Side-chain swaps in a nanobody designed against Hfq

An isoleucine in the C-terminal tail marks the site studied here on the RNA-binding protein Hfq from an unclassified Hydrogenobaculum. Glutamates follow it in the chain, and nearby lies a helix bearing both hydrophobic and charged side chains. The binder is a 122-residue nanobody, numbered sequentially rather than by an antibody scheme, with binding loops CDR1, CDR2 and CDR3. Every structure and outcome below is a computed view of the interface, not a laboratory measurement.

Target sequence: MTENLQDKILEDAKEKGIEVVIYLTRGNRIVGKVLDQDKYTVLLKSESGTNLIYKHAISTVVIEEASEN

Starting design: DVQLVESGGGSVQAGGSLRLSCAASGRTSGIILAAWFRQAPGKEREFVVAIDWKDGTPSYADSVKGRFTISVDNAKDTVYLQMNSLKPEDTAVYYCAAVVADMERNKLLLYWGLGTQVTVSS

The starting design is the first running best. Variant 1 puts glutamate in place of Leu108 and tryptophan in place of Tyr111, both in CDR3. Leu108 rests on Hfq Ile18 and Ile63 and pairs with the Glu64 backbone, while Tyr111 touches Hfq Ala66. Adding these swaps is predicted to make binding weaker. No reliable pose emerges; a charge facing isoleucines is a plausible cause, although the swaps are not separated.

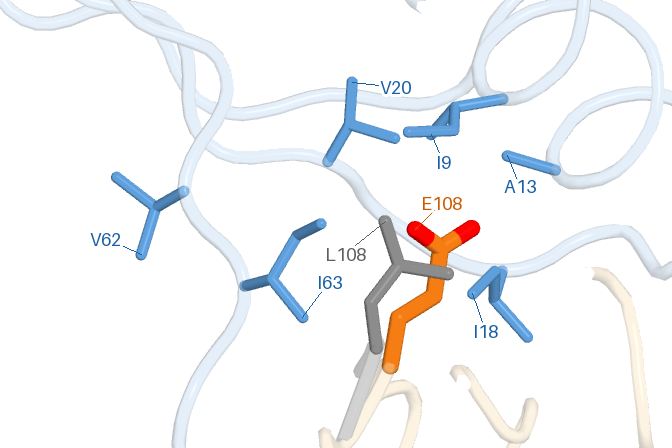
Glutamate in place of binder Leu108, overlaid on the earlier pose near Hfq Ile9, Ile18 and Ile63, with the old side chain gray, the new one orange and target residues blue. Each close-up shows one of several predicted models, with close polar atoms joined by dashes; only those that persist from model to model count as bonds in the text.

Variant 2 pairs glutamate in place of Leu108 with methionine in place of Thr57, a CDR2 residue touching Hfq Glu3 and Lys8. Relative to the running best, the pair seems to disfavor complex formation in the model. The pose is again uncertain, and suspicion falls on the shared glutamate.

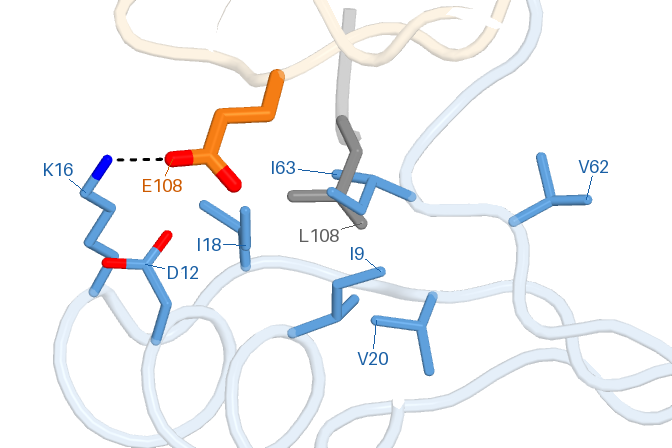
Glutamate in place of binder Leu108, near Hfq Ile9, Ile18, Val20 and Ile63.

Variant 3 puts serine in place of Lys107 and glutamate in place of Leu109. Both original CDR3 residues meet Hfq Glu64, the lysine through a salt bridge. Introducing these swaps is expected to lower binding. The new contacts are unresolved, but trading positive for negative charge beside an acidic tail probably hurts.

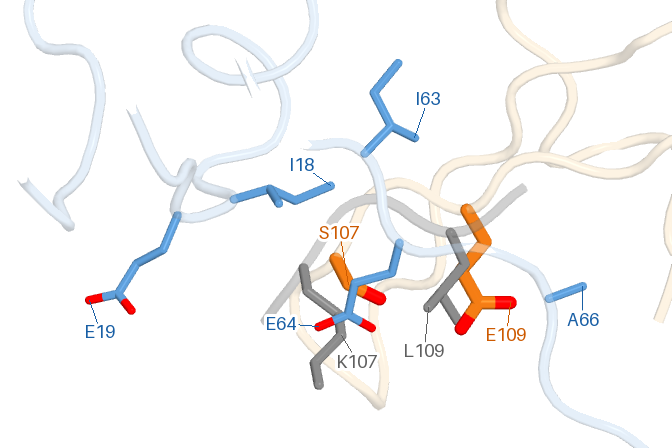
Serine in place of binder Lys107 and glutamate in place of Leu109, near Hfq Glu19 and Glu64.

Variant 4 has only valine in place of Thr57, beside Hfq Glu3 and Lys8. Introducing it leaves predicted affinity about unchanged, and it is not kept. The similarly shaped valine just grazes both residues, and the threonine hydroxyl appears to contribute little.

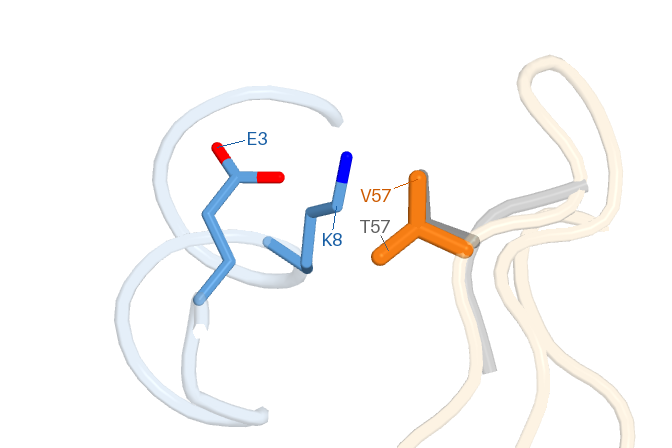
Valine in place of binder Thr57, near Hfq Glu3 and Lys8.

Variant 5 puts tyrosine in place of Asp55 in CDR2, tryptophan in place of Lys107 and isoleucine in place of Tyr111. Asp55 and Lys107 form salt bridges to Hfq Lys8 and Glu64, respectively, and Tyr111 touches Hfq Ala66. Applied to the running best, the set disfavors modelled binding. The binder cannot be placed reliably, perhaps because both charge pairs are removed.

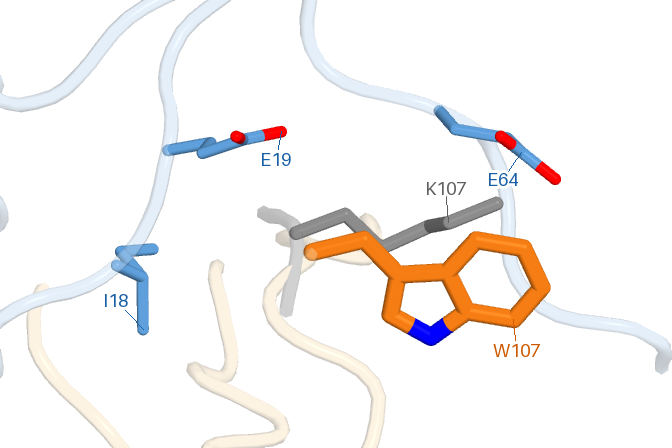
Tryptophan in place of binder Lys107, overlaid on the earlier pose near Hfq Ile18, Glu19 and Glu64.

Variant 6 puts valine in place of Asp52 in CDR2 and glutamine in place of Leu110 in CDR3. Asp52 touches Hfq Lys8 close to the like-charged Asp12; Leu110 touches Hfq Glu65 and forms backbone hydrogen bonds with Glu64 and Ala66. Introduced into the running best, the pair produces a predicted gain in binding and is carried forward. Val52 keeps the Lys8 contact and Gln110 the backbone bonds. Binder Ile32, Leu33 and Leu108 now reach Hfq Ile9, while Thr57 leaves Hfq Lys8. Relief of charge repulsion may explain the gain, though neither swap is tested alone.

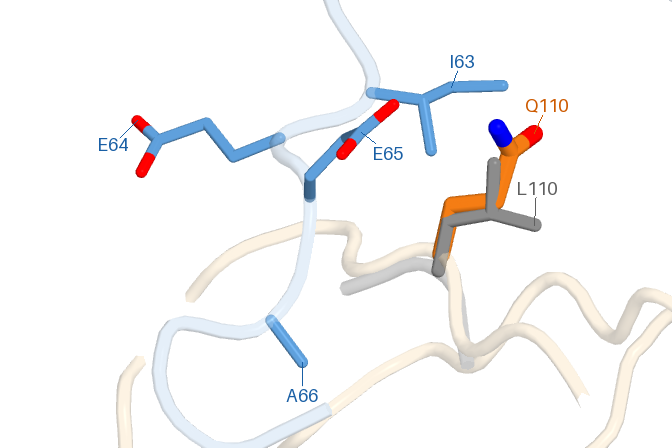
Glutamine in place of binder Leu110, near Hfq Ile63, Glu64, Glu65 and Ala66.

Variant 7 puts arginine in place of Lys54, in CDR2 near Hfq Lys16, and lysine in place of Asn106, which hydrogen-bonds from CDR3 to the Hfq Glu19 backbone. Adding these swaps is predicted to make binding much weaker. No dependable pose results. Arginine retains the like charge, and lysine may be too long to reproduce the asparagine's bond.

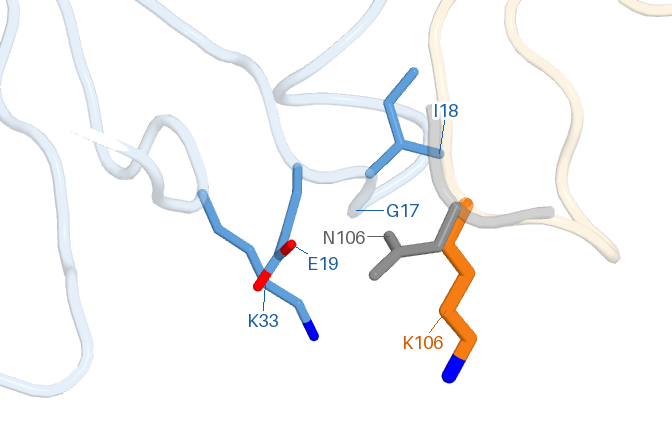
Lysine in place of binder Asn106, near Hfq Gly17, Glu19 and Lys33.

Variant 8 puts serine in place of Gly30, a CDR1 residue grazing Hfq Asp12 and Lys16, and glutamine in place of Met103, a CDR3 residue resting on that same lysine. Relative to the running best, the pair seems to favor complex formation in the model, and both swaps stay. Ser30 only brushes Hfq Lys16, whereas Gln103 keeps the packing and adds a hydrogen bond to its backbone, a possible source of the gain.

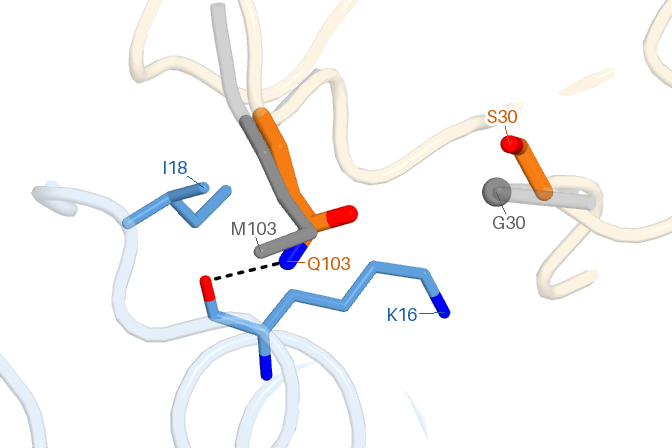
Glutamine in place of binder Met103 and serine in place of Gly30, near Hfq Lys16 and Ile18.

Variant 9 restores glycine in place of Ser30, which brushes Hfq Lys16, and aspartate in place of Val52, which touches Hfq Lys8. Introducing these swaps is expected to lower binding. Gly30 has no steady contact. Asp52 gains a salt bridge to Hfq Lys8 but again lies near Asp12, and binder Leu33 and Leu108 lose Hfq Ile9. A salt bridge apparently need not repay nearby repulsion and lost packing.

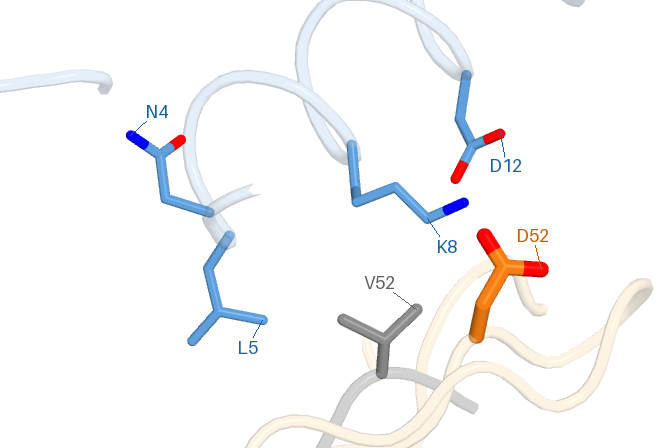
Aspartate in place of binder Val52, near Hfq Leu5, Lys8 and Asp12.

Variant 10 has asparagine in place of Pro58, a CDR2 residue with no consistent target contact. Introducing it increases predicted affinity, and it is kept. Asn58 has no steady partner either, so the contacts do not explain the gain.

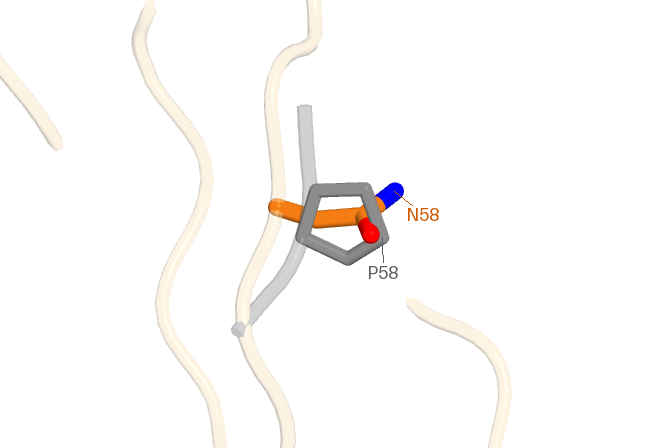
Asparagine in place of binder Pro58, with no Hfq residue close enough to draw.

Variant 11 puts valine in place of Asp55, tyrosine in place of Ala101 and tryptophan in place of Gln103. Asp55 pairs with Hfq Lys8, while the other two, in CDR3, lie against Hfq Lys16 and Ile18. Applied to the running best, the set strongly disfavors modelled binding. The pose is unresolved; crowding by the rings and loss of the salt bridge and Gln103 hydrogen bond could all contribute.

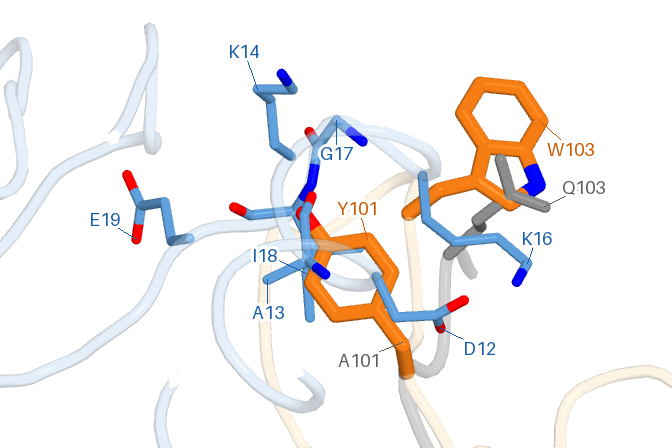
Tyrosine in place of binder Ala101 and tryptophan in place of Gln103, overlaid on the earlier pose near Hfq Asp12, Lys16 and Ile18.

Variant 12 puts arginine in place of Ala101, beside Hfq Lys16 and Ile18, and isoleucine in place of Leu108, which now touches Hfq Ile9, Ile18, Val20 and Ile63. Introduced into the running best, the pair produces a large predicted loss in binding. No trustworthy pose remains. Arginine brings bulk and positive charge toward a lysine, and isoleucine's earlier branch may fit poorly.

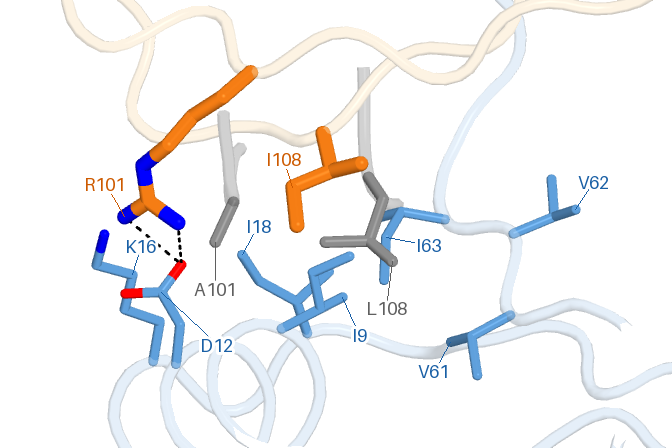
Isoleucine in place of binder Leu108 and arginine in place of Ala101, near Hfq Ile9, Lys16, Ile18 and Ile63.

Variant 13 puts phenylalanine in place of Leu108, on that same hydrophobic patch, and histidine in place of Tyr111, on Hfq Ala66. Adding these swaps is predicted to make binding much weaker. Contacts cannot be assigned, but a rigid ring may suit the patch less well than leucine.

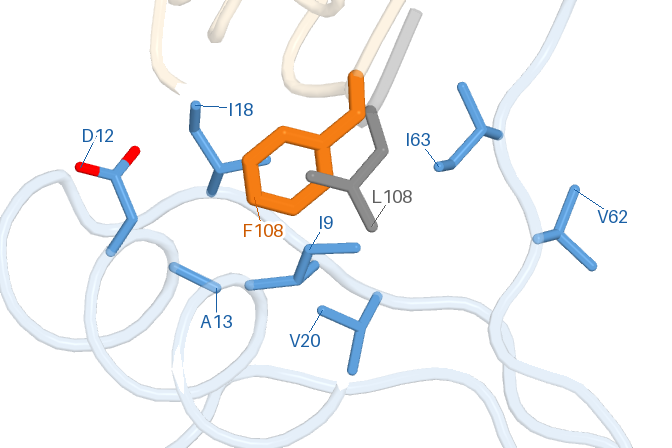
Phenylalanine in place of binder Leu108, near Hfq Ile9, Ala13, Ile18 and Ile63.

Variant 14 puts valine in place of both Ala34 and Thr57, and methionine in place of Gln110. Ala34, in CDR1, has no steady contact, Thr57 now touches Hfq Asn4, and Gln110 lies on Hfq Ile63. Relative to the running best, the set seems to favor complex formation in the model, and all three are kept. Val34 still lacks a partner, Val57 meets Hfq Glu3 and Lys8, and Met110 retains the backbone bonds and packing. Methionine may suit Hfq Ile63 better than a polar amide, but credit cannot be assigned; Val57 alone made little difference earlier.

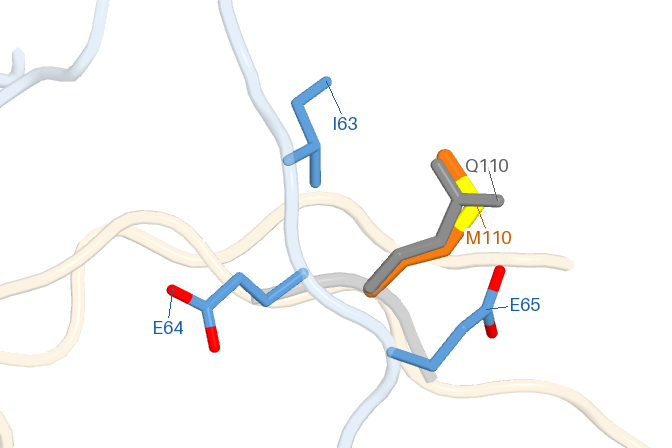
Methionine in place of binder Gln110, near Hfq Ile63, Glu64 and Glu65.

Variant 15 puts valine in place of Ala50, in CDR2 against Hfq Leu5, and tyrosine in place of Leu108, against Hfq Ile9, Ile18 and Ile63. Introducing these swaps is expected to lower binding sharply. Val50 keeps its partner. Tyr108 hydrogen-bonds to Hfq Asp12 and the Ala13 backbone but leaves Ile63, and binder Ile32, Val57 and Ser59 lose contacts along the target helix. The new bonds seem not to offset the disturbed packing.

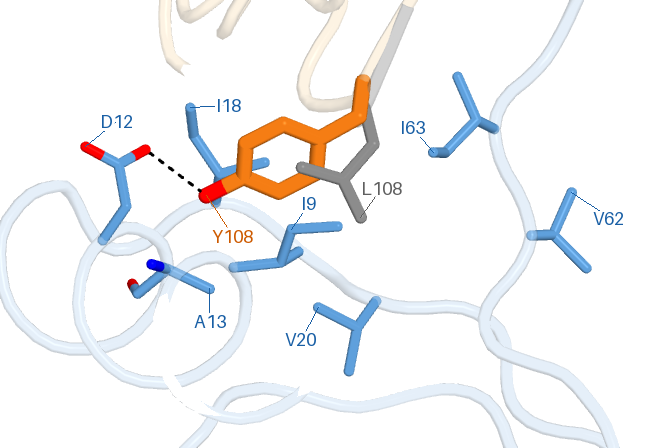
Tyrosine in place of binder Leu108, near Hfq Ile9, Asp12, Ala13 and Ile63.

Variant 16 has methionine in place of Val99, a CDR3 residue touching Hfq Ile63. Introducing it decreases predicted affinity. Met99 also reaches Hfq Ile9, but binder Leu33 loses Hfq Leu5 and binder Ala101 loses Hfq Ile18, suggesting that the longer chain displaces its neighbors.

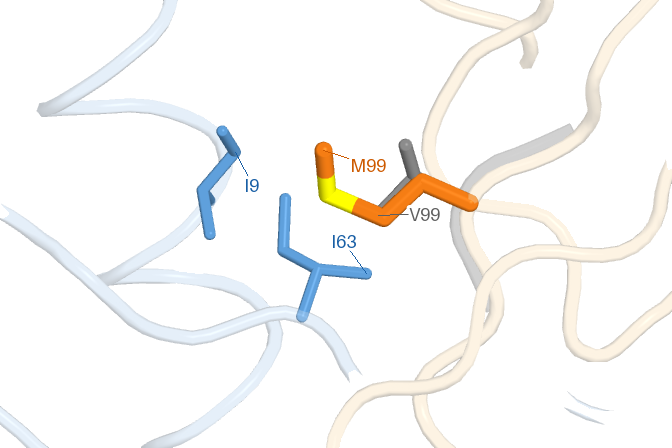
Methionine in place of binder Val99, near Hfq Ile9 and Ile63.

Variant 17 has histidine in place of Lys107, the salt-bridge partner of Hfq Glu64. Applied to the running best, it disfavors modelled binding. His107 still touches the glutamate, and binder Leu108 gains Hfq Val20, but the salt bridge disappears. Histidine is mostly neutral, so the missing charge is the likely cause.

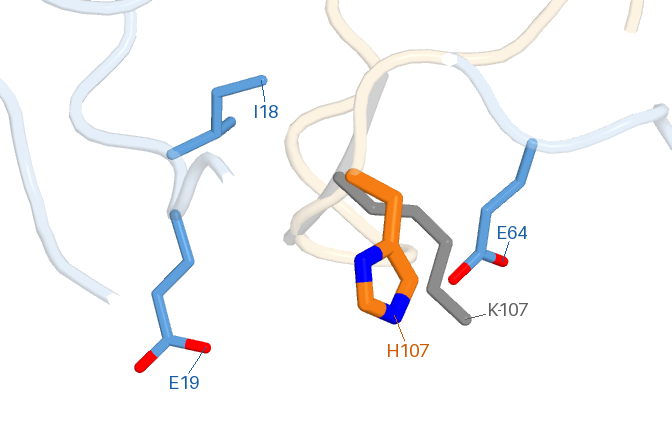
Histidine in place of binder Lys107, near Hfq Ile18, Glu19 and Glu64.

Variant 18 puts leucine in place of Val99, on Hfq Ile63, and asparagine in place of Ala101, on Hfq Lys16 and Ile18. Introduced into the running best, the pair produces a large predicted loss in binding. The pose is undetermined; both swaps add volume where room may be scarce.

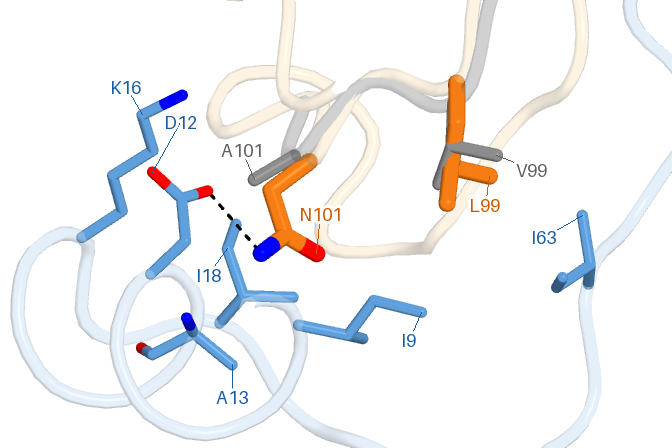
Asparagine in place of binder Ala101 and leucine in place of Val99, near Hfq Ile9, Lys16, Ile18 and Ile63.

Variant 19 has only phenylalanine in place of Leu108, against Hfq Ile9, Ile18 and Ile63. Adding it is predicted to make binding much weaker. Phe108 keeps those partners and the backbone bond and adds Hfq Ala13, yet binder Ile32, Val57 and Ala101 lose Hfq Ile9, Lys8 and Ile18, respectively. This swap alone suffices for the loss, probably because the ring wedges the surfaces apart.

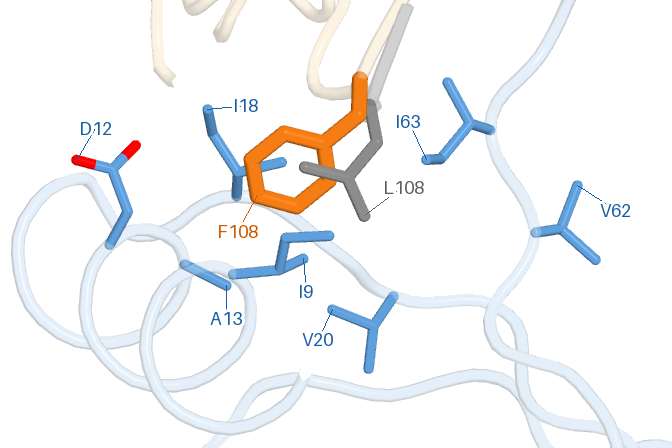
Phenylalanine in place of binder Leu108, near Hfq Ile9, Ala13, Ile18 and Ile63.

The overall best is variant 14, which differs from the start by Ser30, Val34, Val52, Val57, Asn58, Gln103 and Met110. It is predicted to bind far better than the starting design, with moderate confidence in its modelled interface.

Final design: DVQLVESGGGSVQAGGSLRLSCAASGRTSSIILVAWFRQAPGKEREFVVAIVWKDGVNSYADSVKGRFTISVDNAKDTVYLQMNSLKPEDTAVYYCAAVVADQERNKLLMYWGLGTQVTVSS

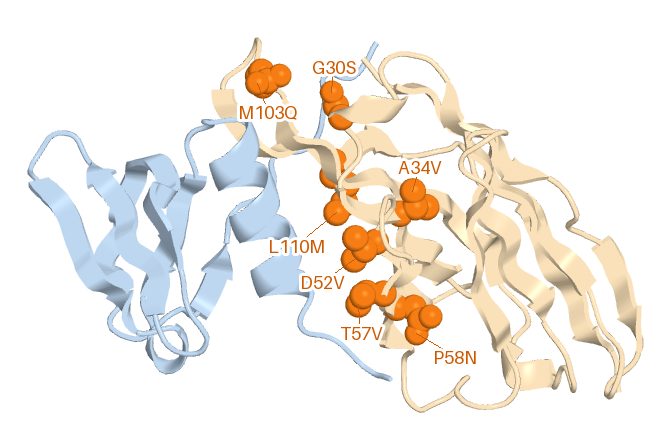
The final complex, with Hfq pale blue, the binder pale orange and side chains that differ from the start as orange spheres.

The predictions favor a binder that covers Hfq Ile9, Ile18 and Ile63 with modestly sized aliphatic side chains: leucine at 108, valine at 99 and alanine at 101, supported by Ile32 and Leu33. The backbone at binder positions 108 and 110 pairs with the target's tail, and methionine at 110 is compatible with that pairing. Around this core, the favored designs have Lys107 opposite Hfq Glu64, Asp55 opposite Hfq Lys8, amides at 103 and 106 for the Hfq Lys16 and Glu19 backbones, and an uncharged valine at 52. Asparagine at 58 is also favored, for no evident contact reason.

The predictions argue against rings or negative charge at binder position 108, extra bulk at 99 or 101, loss of the positive charge at 107, and an acid near Hfq Asp12. The preferences at 58, 99, 107 and 108 have support from single swaps, while the rest are inferred from combined swaps and modelled contacts.